Biochemist: The target is a PEGA domain-containing protein from an unclassified Enterobacter.

Target sequence: MKKLSYNPPSINNNMNRLRQNLMHRLIKLTCAVNIMLITGCASSGYLVQYDSTPQSAMVICNGTQQGYTPLNLYYPKTVIDGSGDLYTQACQAVWASGASENYSQHIDTTRFPDGIKITAQRPDTDGYATDASADYQKKMNDEQIRQQNLQNFNQSMRAMQPKQTYCNQIGTQVFCNTY

Starting minibinder: SENYFMITLGEVKQLLAFFEKNPEKLTSKDDKKGIAALKAMLKMAKKHGDDDPDSTYYIIEEKEIKLVLRLIDKIA

In silico complex, binder last:
Amino acid sequence: MKKLSYNPPSINNNMNRLRQNLMHRLIKLTCAVNIMLITGCASSGYLVQYDSTPQSAMVICNGTQQGYTPLNLYYPKTVIDGSGDLYTQACQAVWASGASENYSQHIDTTRFPDGIKITAQRPDTDGYATDASADYQKKMNDEQIRQQNLQNFNQSMRAMQPKQTYCNQIGTQVFCNTY
Amino acid sequence: SENYFMITLGEVKQLLAFFEKNPEKLTSKDDKKGIAALKAMLKMAKKHGDDDPDSTYYIIEEKEIKLVLRLIDKIA
């Protein structure tokens, strides 16, 4: 069985992809009525760590998928009020089984000046084995991706990059395209 | 709207690595402000021991997004 190997896009392609992602996010803001007066002083943030038991639940905030737990999210300090109260996005943890749990939105940052960890406990409903298995599978996949990214980074530093080849596995066969 | 703009720790590191190798492309005060904001994000991640580039996000405001987009335009 052949392991799939991906070389990352060139550094210019990675930056173009980042630009497109940020432009898309900015276009969404422009389409909404934006009444925020930005002070420009918030260059650092307040850490809210979203976690769950079992881990690898999807964090969904205001209906938008953010990422799997554990997830670090830095809120701008400009949204902390004068009393030190932070009211976060409305977020929930959603496990693979469909089980869900809401996160508390209120944080007293004066009690936790260096950030806070909020852990959602899975409710006692059916599907726990599914959710624990999904956690295990995701952690195994992330480790494989991390090791591949380290190898691809080292290769990119040693060689000039003429083109990138992307491969998909379909069944037991691998199909590759060079762009 | 309540849609937040986000940038990952991995994206912060990619931008900083480019400009470390190409410091002559930082030509304006706005470019330097953008780099300073990215460095502050990296410093916060280091303070908390965050080293996963795909699981660490920063909510950024429209002014900071404009600074970051300006930096990206200099790569292209």
């Amino acid at each position: 069985m052949k392991k799939l190997s991906y070389n990352p896009p060139s550094i210019n392609n990675n930056m173009n992809r980042l630009r497109q992602n940020l432009m898309h996010r900015l276009i969404k803001l422009t389409c909404a009525v934006n009444i925020m007066l930005i002070t420009g002083c918030a260059s650092s943030g307040y850490l809210v760590q979203y976690d769950s038991t079992p881990q690898s639940a999807m964090v969904i905030c205001n209906g938008t998928q953010q990422g799997y737990t554990p997830l670090n999210l830095y809120y701008p300090k400009t949204v902390i009020d004068g009393s030190g109260d932070l009211y976060t996005q409305a977020c929930q943890a959603v496990w693979a089984s469909g089980a869900s749990e809401n996160y508390s939105q209120h944080i007293d940052t004066t009690r936790f000046p260096d950030g806070i960890k909020i852990t959602a406990q899975r409710p006692d409903t059916d599907g726990y084995a599914t959710d624990a298995s999904a956690d295990y599978q995701k952690k195994m996949n992330d480790e494989q991706i991390r090791q591949q990214n380290l190898q691809n980074f080292n290769q990119s530093m040693r060689a000039m990059q003429p083109k990138q080849t992307y491969c998909n596995q379909i069944g037991t066969q691998v199909f590759c395209n060079t762009y | 709207s309540e849609n937040y703009f986000m940038i990952t720790l991995g994206e912060v590191k990619q931008l900083l690595a480019f400009f470390e190798k190409n410091p002559e492309k930082l030509t304006s005060k706005d470019d330097k402000k953008g780099i300073a904001a990215l460095k502050a994000m990296l410093k916060m991640a280091k303070k908390h021991g965050d080293d996963d580039p795909d699981s660490t996000y920063y909510i950024i405001e429209e002014k900071e997004i404009k600074l970051v987009l300006r930096l990206i335009d200099k790569i292209a």

Structural biologist: All the structures and binding effects we discuss are inferred by computation, not measured.

Biochemist: What does E11→H + D50→S + E61→I do?

Structural biologist: The binder's E11, in helix 1, touches target L18. In its loops, D50 hydrogen-bonds to target N72 and Y74, and E61 contacts P76 and T78. Predicted affinity falls, so the start remains the parent. No reliable pose emerges, and no single mutation can be blamed.

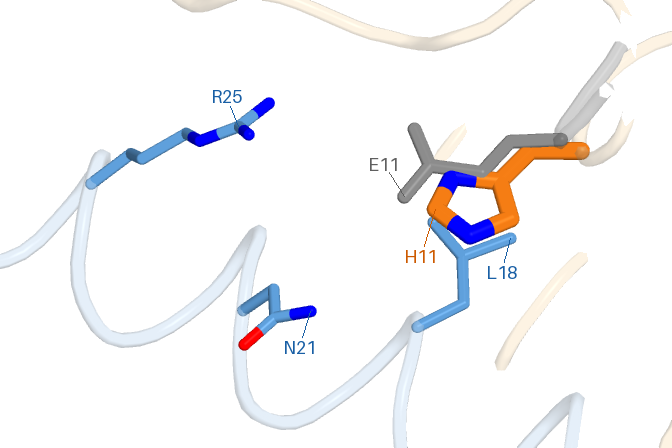
E11→H overlaid on the parent's pose, with the old side chain gray, the new one orange, and target L18, N21 and R25 blue. Throughout, dashed lines are the polar contacts of just the one model drawn; only those that persist from model to model count as bonds in the text.

Biochemist: And I7→D, in strand 1?

Structural biologist: I7 has no consistent target contact. The variant is less likely to bind, by the model, and has no dependable pose. Lost contacts don't explain this; a charge here might disturb the binder's fold.

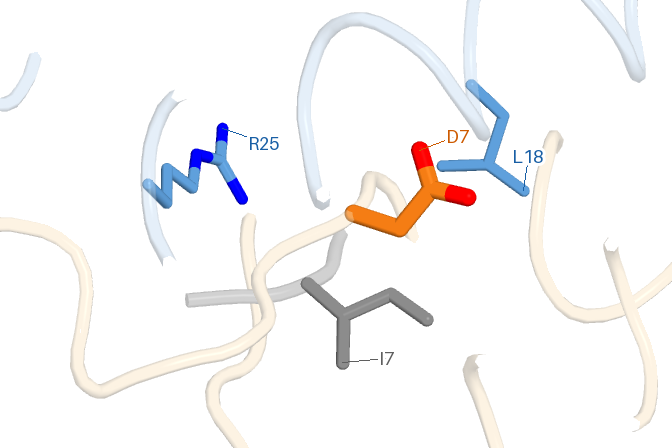
I7→D overlaid on the parent's pose, with target L18 and R25.

Biochemist: What about Y57→K, in strand 2?

Structural biologist: Y57 rests against target L71, hydrogen-bonds to Q66's backbone, and pairs backbones with N72 and Y74. Predicted affinity rises sharply, making this the parent. Lysine keeps those bonds, gives up L71 and adds a bond to Q66's side chain, probably helped by its long reach. The binder also shifts, and its E11 forms a salt bridge with target R25.

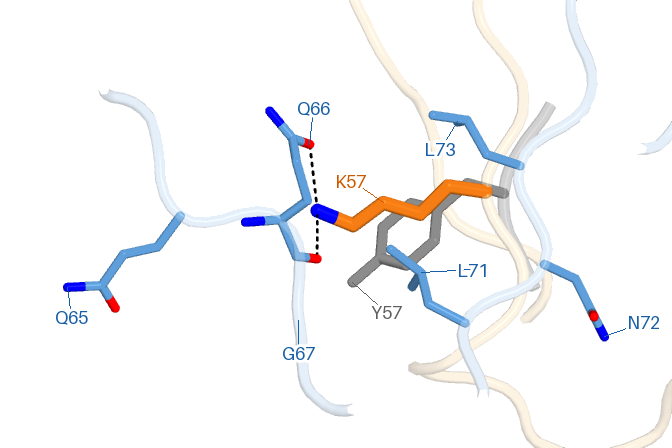
Y57→K with target Q66, L71 and N72.

Biochemist: Next door, Y58→Q?

Structural biologist: Y58 lies against target Y74. Predicted affinity decreases greatly, and the mutation is dropped. The binder cannot be placed confidently, suggesting that a flexible amide is a poor substitute for ring-against-ring packing.

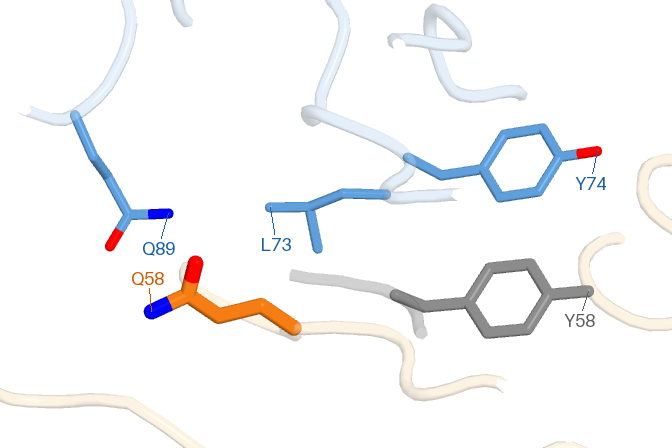
Y58→Q overlaid on the parent's pose, with target L73, Y74 and Q89.

Biochemist: How does E11→S fare?

Structural biologist: E11 now touches target L18 and pairs with R25. The variant is predicted to bind far more weakly, so glutamate stays. There is no trustworthy pose, but short, neutral serine presumably replaces neither interaction.

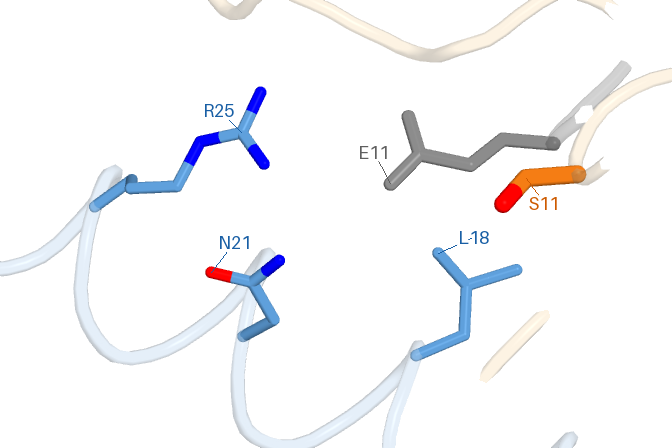
E11→S overlaid on the parent's pose, with target L18, N21 and R25.

Biochemist: And D50→N?

Structural biologist: This loop aspartate hydrogen-bonds to target N72 and Y74. Predicted affinity increases, and the mutation is carried forward. Asparagine keeps the same partners in a shifted pose, so contacts alone don't explain the gain. A neutral amide may be easier to shield from water than a carboxylate.

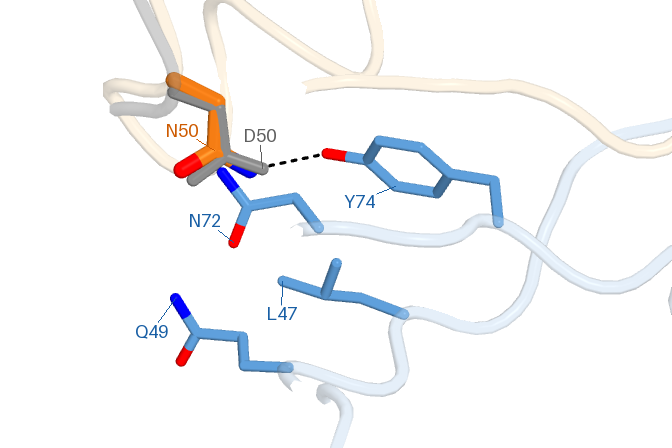
D50→N with target L47, Q49, N72 and Y74.

Biochemist: What happens with Y58→F?

Structural biologist: The tyrosine's partner is still target Y74. Predicted affinity is essentially unchanged, and the parent stays. Phenylalanine preserves the contact despite a pose shift. Taken with the glutamine result, this suggests that the ring matters and the hydroxyl is dispensable.

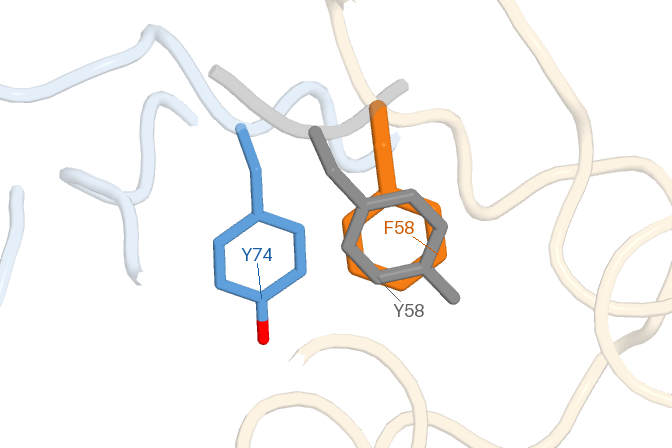
Y58→F with target Y74.

Biochemist: And K57→Y?

Structural biologist: K57 bonds to both the backbone and side chain of target Q66. Predicted affinity falls steeply, so lysine is retained. Tyrosine leans on Q66 and L71 and keeps the backbone bonds, but loses the bond to Q66's side chain. Extra packing apparently cannot make up for it.

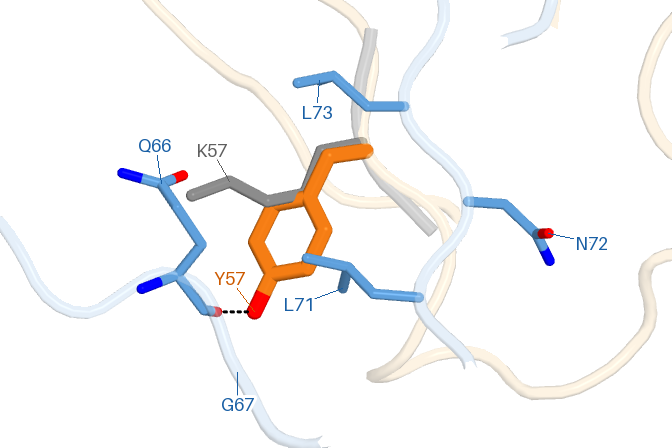
K57→Y with target Q66, L71 and N72.

Biochemist: What about the combined step F5→A + A40→I + Y58→F?

Structural biologist: F5, in strand 1, touches target R25; A40, in helix 2, has no steady partner; Y58 meets target Y74. The combination is predicted to bind more tightly and becomes the parent. A5 only grazes target L26 and L29, I40 reaches S43, and F58 keeps Y74. As the binder shifts, its Y4 moves from target Q89 to P76 and V79, and its I7 meets L22. Since Y58→F alone is neutral, the other mutations may drive the gain, but their effects cannot be separated.

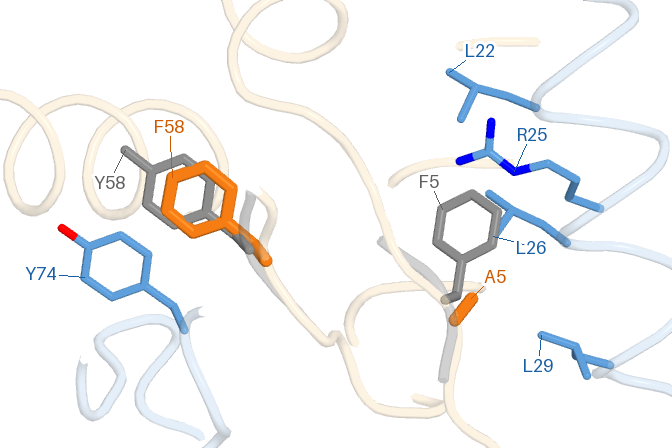
F5→A + Y58→F with target L22, R25, L26, L29 and Y74.

Biochemist: What does N3→M do?

Structural biologist: N3, in the binder's opening loop, touches target L29. Predicted affinity holds about level, leaving the parent in place. Methionine spreads across target R25, L26 and L29, but the pose moves and binder E11 loses its salt bridge. Gains and losses may cancel.

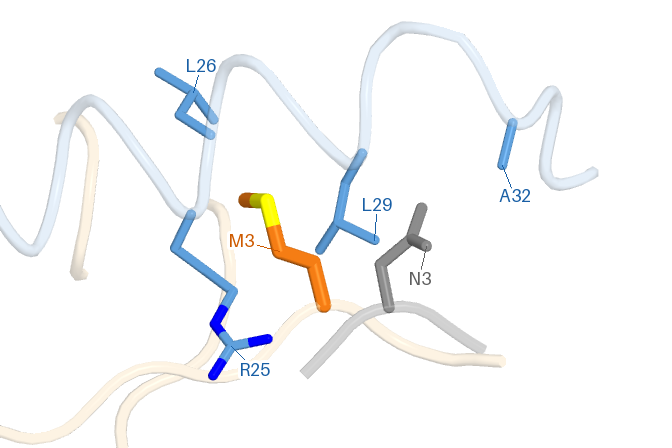
N3→M with target R25, L26, L29 and A32.

Biochemist: And I65→T, in helix 3?

Structural biologist: I65 sits against target L26. The variant is about as likely to bind, by the model, and is not adopted. Threonine touches both L22 and L26 in a shifted pose, so its smaller branched side chain seems to provide enough packing.

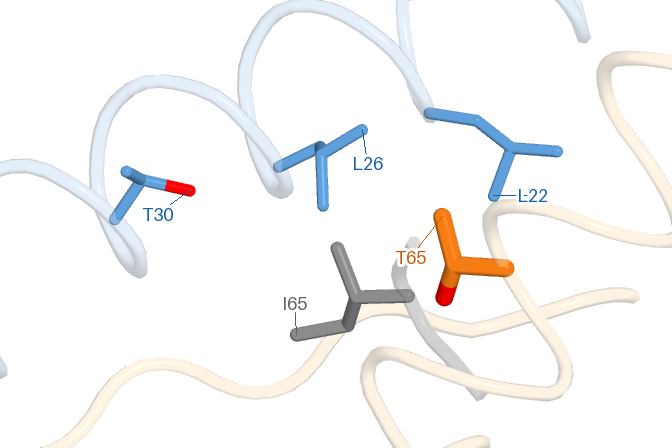
I65→T with target L22, L26 and T30.

Biochemist: How about A45→M, in helix 2?

Structural biologist: A45 just brushes target Y74. Predicted affinity decreases, so alanine stays. Methionine makes the same marginal contact, while binder Y4 leaves target P76 and V79 for Q89. The added bulk may unsettle packing elsewhere.

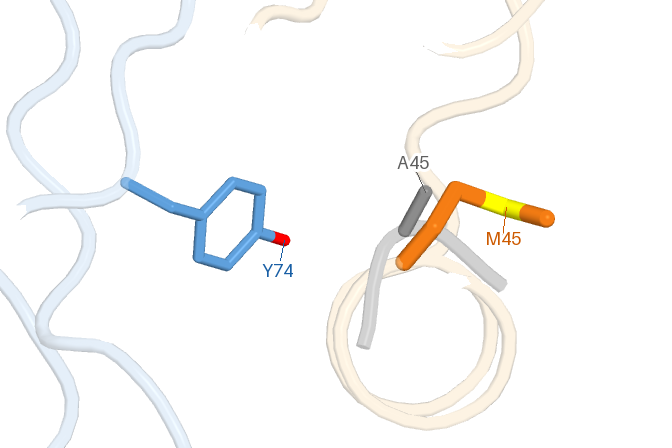
A45→M with target Y74.

Biochemist: What comes of H48→N + K57→A + E64→Q?

Structural biologist: H48, in helix 2, nestles against target L47 and Y74 and hydrogen-bonds to Y74 and D114's backbone. K57 engages target Q66, while E64, in helix 3, skims S43. The variant is far less likely to bind, by the model, and is set aside. N48 retains only the bond to Y74, A57 only its backbone pairing, and Q64 scarcely reaches target A42. Losing Q66 fits the earlier steps at position 57, though the other mutations could contribute.

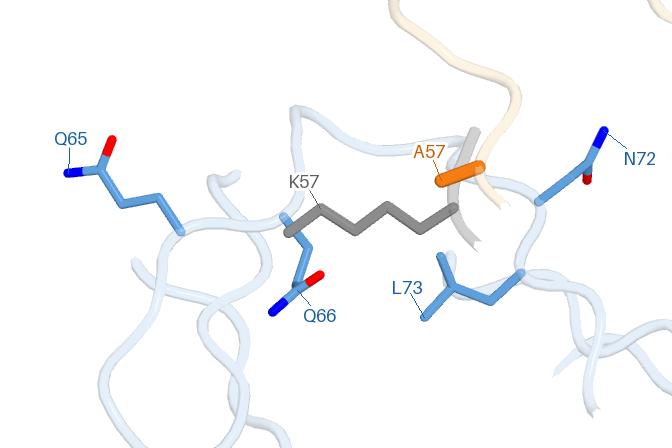
K57→A with target Q65, Q66, N72 and L73.

Biochemist: And A5→L?

Structural biologist: A5 has only glancing contact with target L26 and L29. Predicted affinity falls, and the parent stands. Leucine presses against R25, L26 and L29, but the binder shifts, its Y4 losing target P76 and V79 and its I7 losing L22. Those contacts are also absent with phenylalanine at position 5, so a small residue may let the binder settle better.

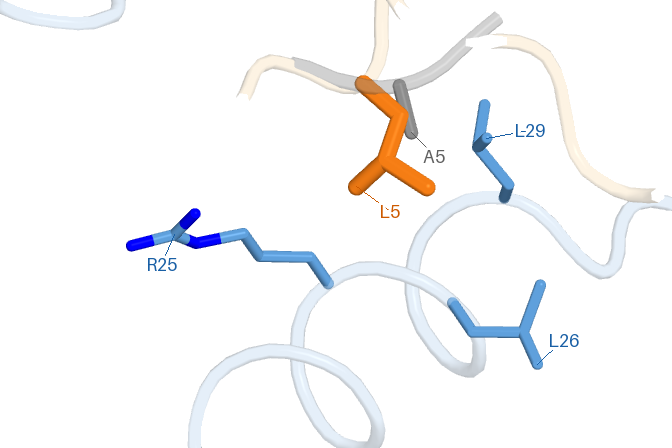
A5→L with target R25, L26 and L29.

Biochemist: What about E62→K, in helix 3?

Structural biologist: E62 lightly touches target V33 and N34. Predicted affinity hardly moves, so the parent is kept. Lysine lies against target L29, while binder I40 loses S43. Tolerance of either charge suggests that neither is important here.

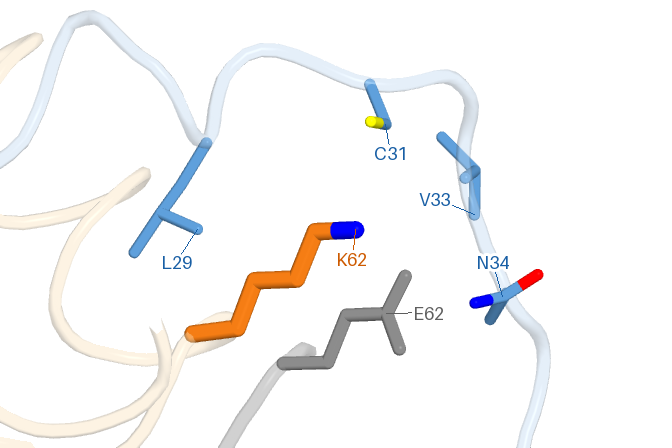
E62→K with target L29, C31, V33 and N34.

Biochemist: Which design comes out best overall?

Structural biologist: The one carrying F5→A + A40→I + D50→N + Y57→K + Y58→F, which is predicted to bind far more tightly than the start.

Its sequence: SENYAMITLGEVKQLLAFFEKNPEKLTSKDDKKGIAALKIMLKMAKKHGNDDPDSTKFIIEEKEIKLVLRLIDKIA

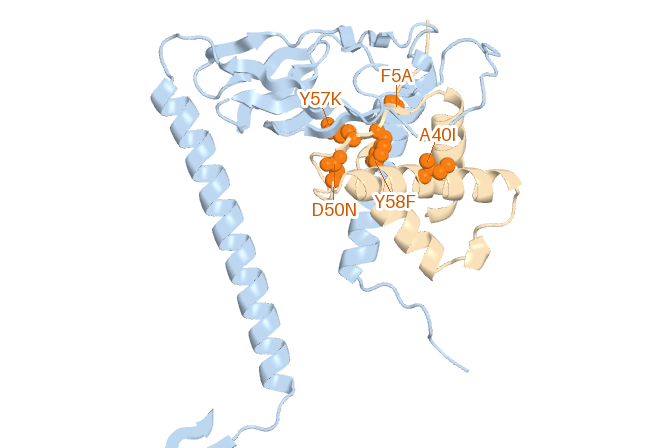
The final complex, with the target pale blue, the binder pale orange, and side chains that differ from the start as orange spheres.

Biochemist: So what does this target want from a binder?

Structural biologist: The predictions favor a strand whose backbone, around binder positions 55 to 59, pairs with target N72 and Y74. They prefer lysine at 57 to reach target Q66, an aromatic ring at 58 against Y74, and a neutral amide at 50 bonding to N72 and Y74. Binder M44 and H48 also surround Y74, and K47 pairs with target D114, though no step isolates their contributions.

Along the target's helix, the predictions favor glutamate at binder position 11, beside target L18 and R25. Nonpolar binder residues, including I7, L69 and I72, cover the patch around target L22, M23 and L26. Alanine is preferred at binder positions 5 and 45, while isoleucine at 40 has support only in combination. Positions 3, 62 and 65 tolerate the alternatives tried.

What the predictions disfavor is aspartate at 7, serine at 11, tyrosine at 57, glutamine at 58, and extra bulk at 5 or 45, even when a larger side chain touches more of the target.